The target is the ProP effector from Enterobacteriaceae, and the sequence used here may represent one domain of the protein. Its site is mostly helical, with a nonpolar patch bordered by acidic residues and several basic side chains.

Target sequence: MTKRQRKNRKRINRLVEHWPELFNREKPQPLKVEIPDDLIQAIAIRELAFSAGALRAAVASYVQSPRYYRALMAGGARYDLKGQPCGEMTPQEQKEAETRLMVLNDRQKARKPR

Starting sequence of the 89-residue minibinder: SDESLDELFRKFFKEVDKGKPELKRAFRGFWAVPDEELKDFFREYVEKFRGERKALKLALKVIKKYVEDMEDEDEGDIKLLEELLKEVN

In silico complex, binder last:
Amino acid sequence: MTKRQRKNRKRINRLVEHWPELFNREKPQPLKVEIPDDLIQAIAIRELAFSAGALRAAVASYVQSPRYYRALMAGGARYDLKGQPCGEMTPQEQKEAETRLMVLNDRQKARKPR
Amino acid sequence: SDESLDELFRKFFKEVDKGKPELKRAFRGFWAVPDEELKDFFREYVEKFRGERKALKLALKVIKKYVEDMEDEDEGDIKLLEELLKEVN
Repeated sequence: MTKRQRKNRKRINRLVEHWPELFNREKPQPLKVEIPDDLIQAIAIRELAFSAGALRAAVASYVQSPRYYRALMAGGARYDLKGQPCGEMTPQEQKEAETRLMVLNDRQKARKPR
Repeated sequence: SDESLDELFRKFFKEVDKGKPELKRAFRGFWAVPDEELKDFFREYVEKFRGERKALKLALKVIKKYVEDMEDEDEGDIKLLEELLKEVN
């Protein structure tokens, strides 16, 4: 396991630890579009030791995984920090997720994005 | 001399909630873009919203605070954000 993979695992574990009703490493759910806004507010209200940069890195790592893109491709609801449905995936968003997964798979081969 | 992240966020959302939903939506892309694509994201964001100078400037300042606080910060990303802020001025 690479140093980057180890950092990403730790970052995602912090999300799961603080918001287990939403974040799940094995079975991620589509996140509310405005979830960064809610996370920032929740950190401030709960006075968590979760810096702005660490938060962005954690969220970015979580939403750039094959499991997350597959969850988006499946469609359905988006979920808030309490794990409640708060919106719906659109067909366009599902198509974009498929494209992102294809690019990610090509990048992992380190040859050509397509 | 630099405003706090909380202050910048309040100003940014106050500005975009005046009817700039596309700029607000695109800003959230920062939370999903890979680190290696950040420079392209910054350039595309500025190019698309060049006419929204006040909101764009606030967005770039917020982003810069996040990048400066990133554990694996890239000085090139910060330098580009500073150049773009001058360009938007």

In the starting complex, the binder's second helix sets Trp31 against target Pro36, Ile40, Leu55, Arg56 and Val59, while the neighbouring backbone hydrogen-bonds to target Arg56 and Gln64. The fourth helix meets target Ser51, Ala52 and Gly53, and acidic binder residues form salt bridges around this core.

All structures and effects come from computation, not from experiment. Each step is made from and compared with the baseline, the best design up to that point.

## Step 1: L5Q/E36F

The sequence containing L5Q/E36F is predicted to bind the target more loosely than the starting design, which remains the baseline. Binder Glu36, in the third helix, forms salt bridges with target Arg4 and Arg107, whereas Phe36 only rests against Arg107. Position 5, in the first helix, grazes the target as either residue. Lost charge pairing is a plausible cause, although the substitutions are not tested separately.

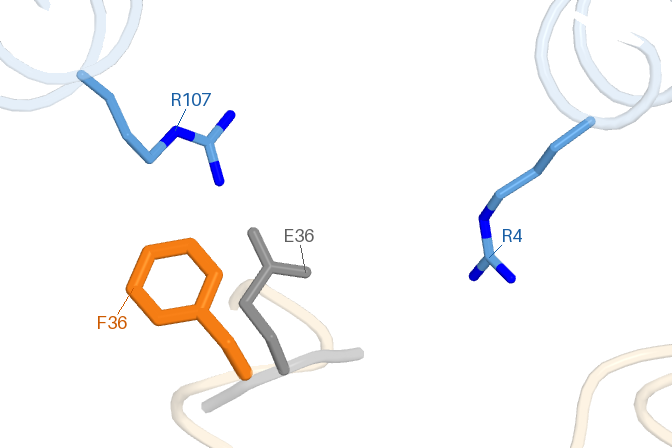
E36F beside target Arg4 and Arg107, with the old side chain gray, the new one orange and target residues blue. Dashes in these pictures mark polar contacts in a single prediction; the text goes by what most predictions agree on, which may be fewer bonds.

## Step 2: F30Y

The binder with F30Y is predicted to underperform the baseline by a wide margin. Binder Phe30, in the second helix, lies against target Arg56 and hydrogen-bonds to it through the backbone. The variant yields no reliable model of the complex. Tyrosine adds only a hydroxyl, which suggests that the ring's surroundings cannot accommodate extra length or polarity.

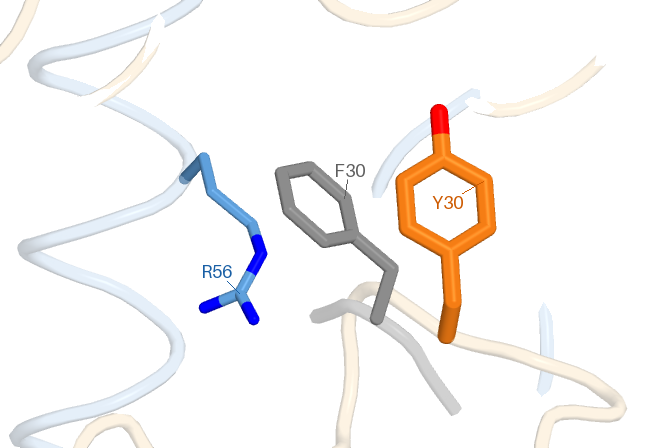
F30Y beside target Arg56.

## Step 3: F30Q/V33L

F30Q/V33L leaves the binder's predicted hold on the target far looser. Gln30 replaces the ring that meets target Arg56 with a flexible amide, and Leu33 enlarges a loop residue whose backbone bonds to target Arg56 and Gln64. The variant cannot be placed with confidence, so its contacts are unknown and neither substitution can be singled out.

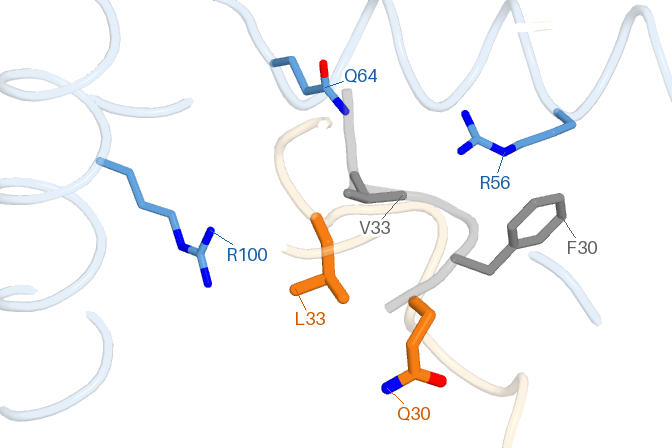
F30Q/V33L with target Arg56, Gln64 and Arg100.

## Step 4: W31F

Under W31F, predicted affinity for the target goes up sharply. Binder Phe31 keeps the tryptophan's contacts with target Pro36, Ile40 and Arg56, gives up those with Leu55 and Val59, and gains a backbone-to-backbone hydrogen bond with target Ala60. The smaller ring may let the main chain settle into bonding position while still covering the nonpolar patch. W31F is carried forward in the new baseline.

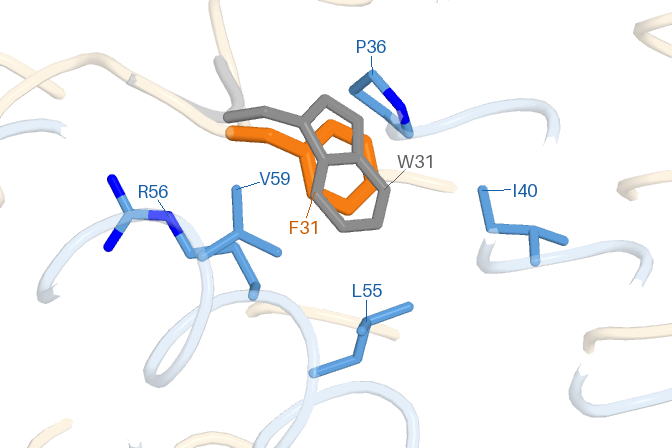
W31F among target Pro36, Ile40, Leu55, Arg56 and Val59.

## Step 5: E36D

The sequence containing E36D is predicted to bind about as tightly as the baseline, which stays in place. Binder Glu36 now pairs only with target Arg107, and Asp36 preserves that salt bridge. The long, flexible arginine can probably reach either acid.

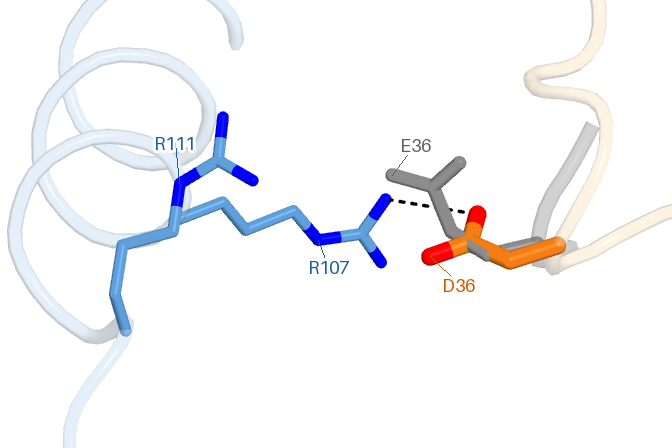
E36D near target Arg107 and Arg111.

## Step 6: V33Y/Y66W

The binder with V33Y/Y66W falls far short of the baseline in predicted binding. Tyr33 retains the backbone bonds of Val33 and also reaches target Arg100. In the fourth helix, Trp66 keeps the tyrosine's contacts with target Ala52 and Arg56, adds Ile40 and Leu55, and bonds to the Ala52 backbone.

Elsewhere, binder Phe31 gains contact with target Val59 but trades its Ala60 bond for one to Gln64. Binder Arg28 and Pro34 lose their respective interactions with target Asp37 and Gln64. The added bulk may shift the core out of register, at a cost that extra packing does not repay.

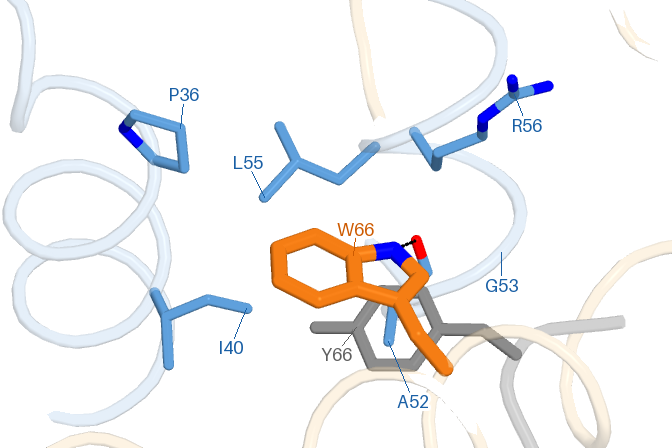
Y66W with target Pro36, Ile40, Ala52, Gly53, Leu55 and Arg56.

## Step 7: F31I/V33W

F31I/V33W leaves the modelled hold on the target much looser. The binder exchanges its ring on target Pro36, Ile40 and Arg56 for a branched chain, and takes a large indole into the loop that bonds to Arg56 and Gln64. Either change could disturb this segment, but no dependable arrangement emerges to distinguish them.

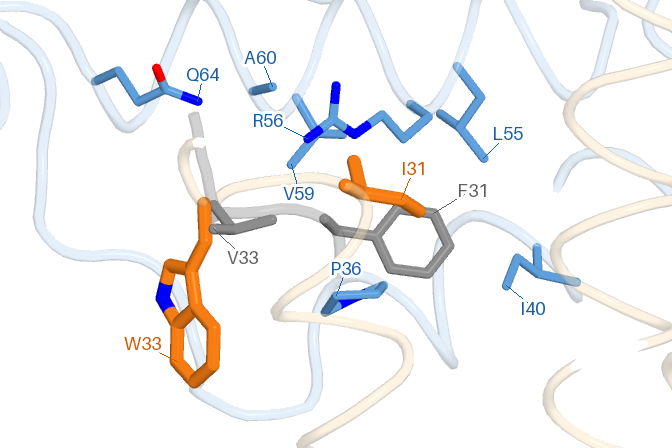
F31I/V33W laid onto the earlier design's pose, with target Pro36, Ile40, Leu55, Arg56, Val59, Ala60 and Gln64.

## Step 8: F31V/E71D

Under F31V/E71D, computed affinity goes down steeply. In the baseline, binder Phe31 covers the nonpolar patch and loop residue Glu71 pairs with target Lys7, while the variant's placement is uncertain. Valine is small and less suited to a helix, so it is a likelier cause than the charge-preserving aspartate, though the step does not isolate it.

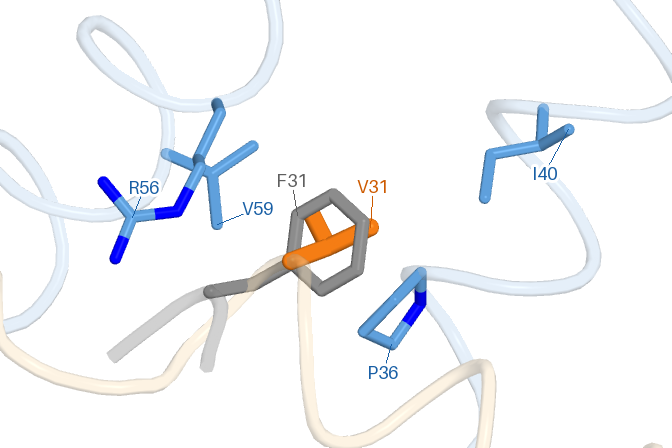
F31V with target Pro36, Ile40, Arg56 and Val59.

## Step 9: D69L

The sequence containing D69L is predicted to bind far more loosely. Binder Asp69, in the fourth helix, hydrogen-bonds to target Ser51 and the backbone of Ala52 and Gly53. These residues mark the start of a target helix, where exposed amide groups suit a carboxylate. Leu69 only brushes Ala52 and Gly53, and binder Tyr66 loses contact with target Arg56. Removal of this helix cap probably explains the decline.

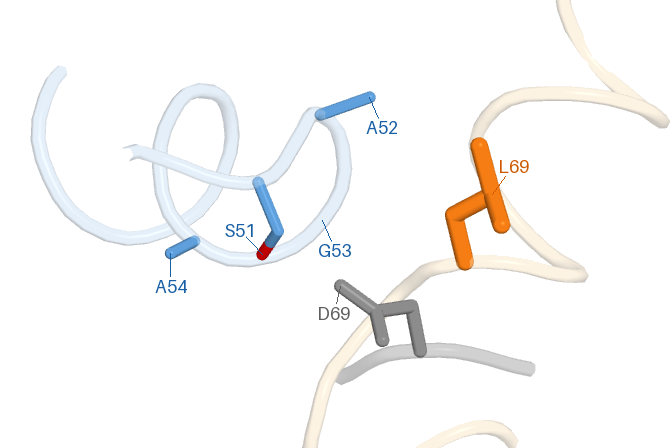
D69L beside target Ser51, Ala52, Gly53 and Ala54.

## Step 10: D35N

The binder with D35N roughly matches the baseline in predicted binding and does not replace it. The salt bridge from binder Asp35, in the third helix, to target Arg56 becomes a hydrogen bond, and binder Asp72 loses its pairing with target Lys7. A neutral polar partner for Arg56 appears sufficient here.

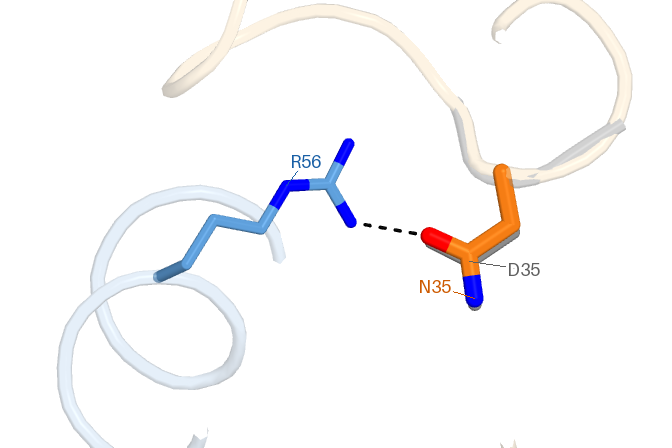
D35N beside target Arg56.

## Step 11: F31M

F31M leaves the predicted hold far looser than the baseline's. Binder Met31 touches target Pro36, Leu55 and Arg56 but lacks the phenylalanine's Ile40 contact and Ala60 bond. Binder Val33 also loses its bond to target Gln64, and the salt bridges from binder Glu36 to Arg107 and Glu37 to Arg100 disappear. Nonpolar character alone seems insufficient, and a rigid ring may help align the neighbouring residues.

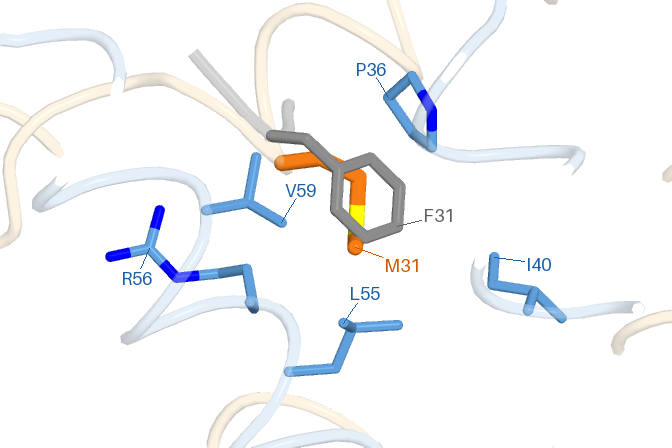
F31M among target Pro36, Ile40, Leu55, Arg56 and Val59.

## Step 12: F30A

Under F30A, expected affinity drops greatly. Binder Ala30 keeps the backbone bond to target Arg56 but no longer packs against it. Although binder Phe31 gains contact with target Leu55 and Val59, the same links to Gln64, Arg100 and Arg107 are lost as in step 11. Together with F30Y, this suggests that position 30 needs the bulk of a ring without a polar tip.

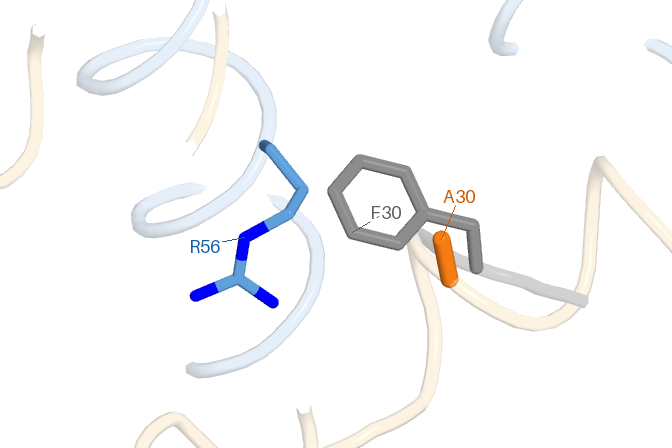
F30A beside target Arg56.

## Step 13: R28A/E36D

The sequence containing R28A/E36D is predicted to bind more tightly. In the second helix, binder Ala28 keeps the arginine's contact with target Pro36 but gives up its Glu34 contact and Asp37 salt bridge. Binder Lys24 now pairs with target Glu34, Arg25 meets target Val33, and Phe31 reaches target Val59. Binder Asp36 maintains the bridge to target Arg107, while binder Glu37, Leu38 and Met70 lose contact with Arg107, Arg56 and Gly53, respectively.

Because E36D alone is neutral in step 5, R28A is the likely source of the gain, perhaps by letting the helix sit closer. Both substitutions join W31F in the new baseline.

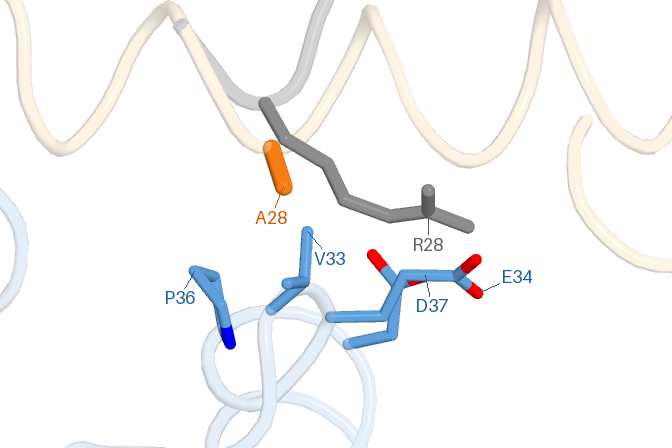
R28A with target Val33, Glu34, Pro36 and Asp37.

## Step 14: R25M/D69L

The binder with R25M/D69L is predicted to underperform the baseline severely. Binder Arg25, in the second helix, lies against target Val33 and Glu34 and pairs with Glu93. Methionine cannot form that salt bridge, nor can Leu69 cap the target helix, and the modelled complex is unreliable. Since D69L alone is very costly in step 9, the effect of R25M remains unresolved.

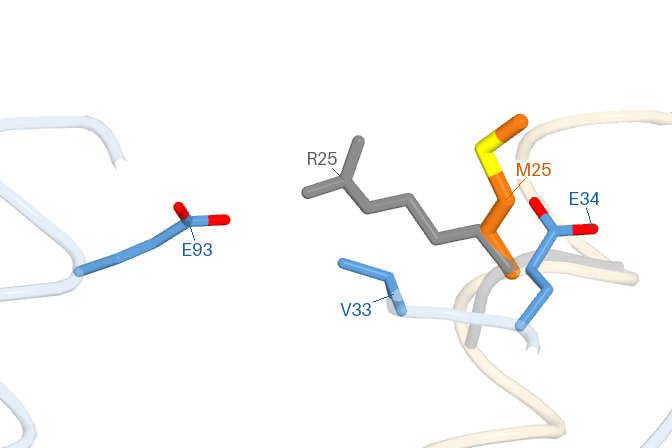
R25M, with the variant laid onto the earlier design's pose, near target Val33, Glu34 and Glu93.

## Step 15: F9L/V33T

F9L/V33T leaves the predicted hold about as it was, and the baseline is retained. Binder Leu9, in the first helix, contacts target Ile40 as Phe9 does. Binder Thr33 resembles valine in shape and preserves the backbone bonds to target Arg56 and Gln64, which probably explains why it is tolerated.

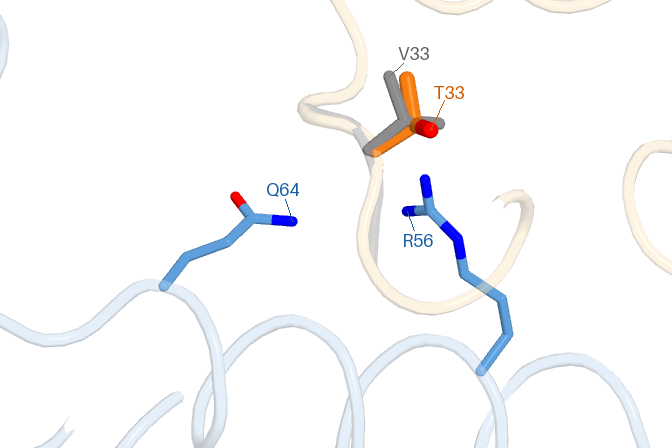
V33T beside target Arg56 and Gln64.

## Step 16: F31I/D72T

Under F31I/D72T, predicted affinity goes down markedly. The binder loses both the ring covering target Pro36, Ile40, Arg56 and Val59 and the loop carboxylate paired with target Arg4. No trustworthy placement results. The resemblance to step 7 points to Ile31, although a contribution from Thr72 cannot be excluded.

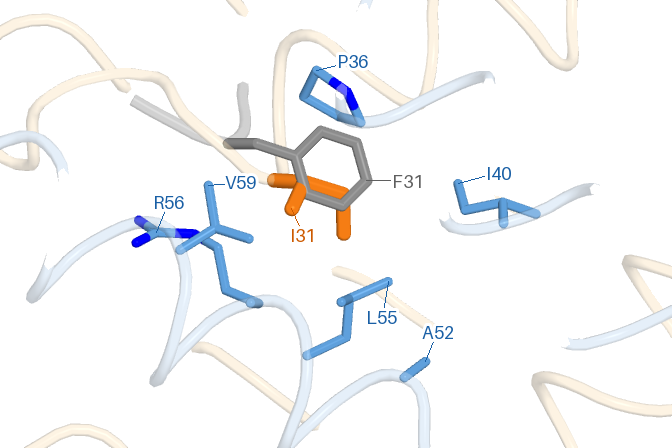
F31I with target Pro36, Ile40, Ala52, Leu55, Arg56 and Val59.

## Step 17: F31R/E71G

The sequence containing F31R/E71G is predicted to bind far more loosely. The binder adopts a different pose, in which Arg31 makes a backbone bond to target Ala52 in place of the phenylalanine's packing and Ala60 bond. Gly71 loses the glutamate's salt bridges to target Lys7 and Arg11, and only skims Lys7 and Lys10. A positive charge is probably unwelcome on a nonpolar patch beside target Arg56, but both substitutions may contribute.

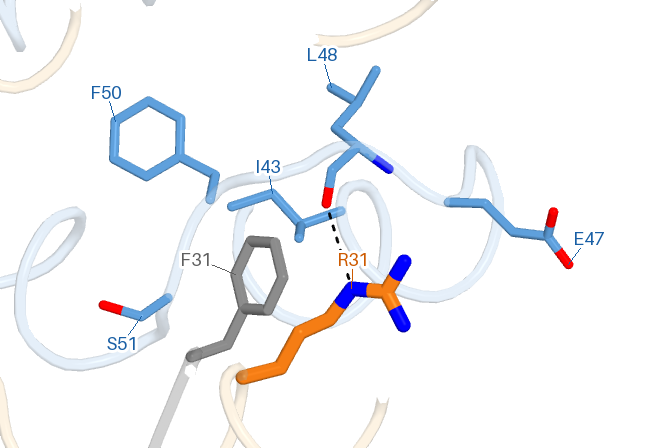
F31R, with the old binder laid onto the new pose, near target Ile43, Glu47, Leu48, Phe50 and Ser51.

## Final design and target preferences

The best design overall is that of step 13, carrying R28A/W31F/E36D. It is predicted to bind far better than the starting design, and its interface is modelled with confidence.

Final sequence: SDESLDELFRKFFKEVDKGKPELKRAFAGFFAVPDDELKDFFREYVEKFRGERKALKLALKVIKKYVEDMEDEDEGDIKLLEELLKEVN

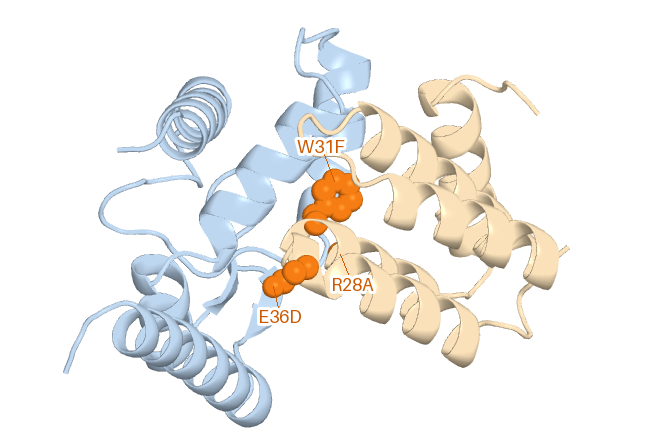
The final complex, with the target pale blue, the binder pale orange and the side chains changed by R28A/W31F/E36D as orange spheres.

The predictions favor a core of phenylalanine at binder position 31, covering target Pro36, Ile40 and Val59, and phenylalanine at position 30, against target Arg56. They also favor aspartate at position 69 to cap the target helix at Ala52 and Gly53, and probably a small residue at position 28. Other binder positions appear more tolerant, accepting valine or threonine at 33, aspartate or asparagine at 35, either acid at 36, and phenylalanine or leucine at 9.

The predictions disfavor tryptophan or methionine at 31, tyrosine or alanine at 30, and leucine at 69. With less certainty, because the evidence comes from paired substitutions, they also argue against branched or charged residues at 31, bulkier residues at 33 and 66, and removal of the acids that face the target's basic side chains.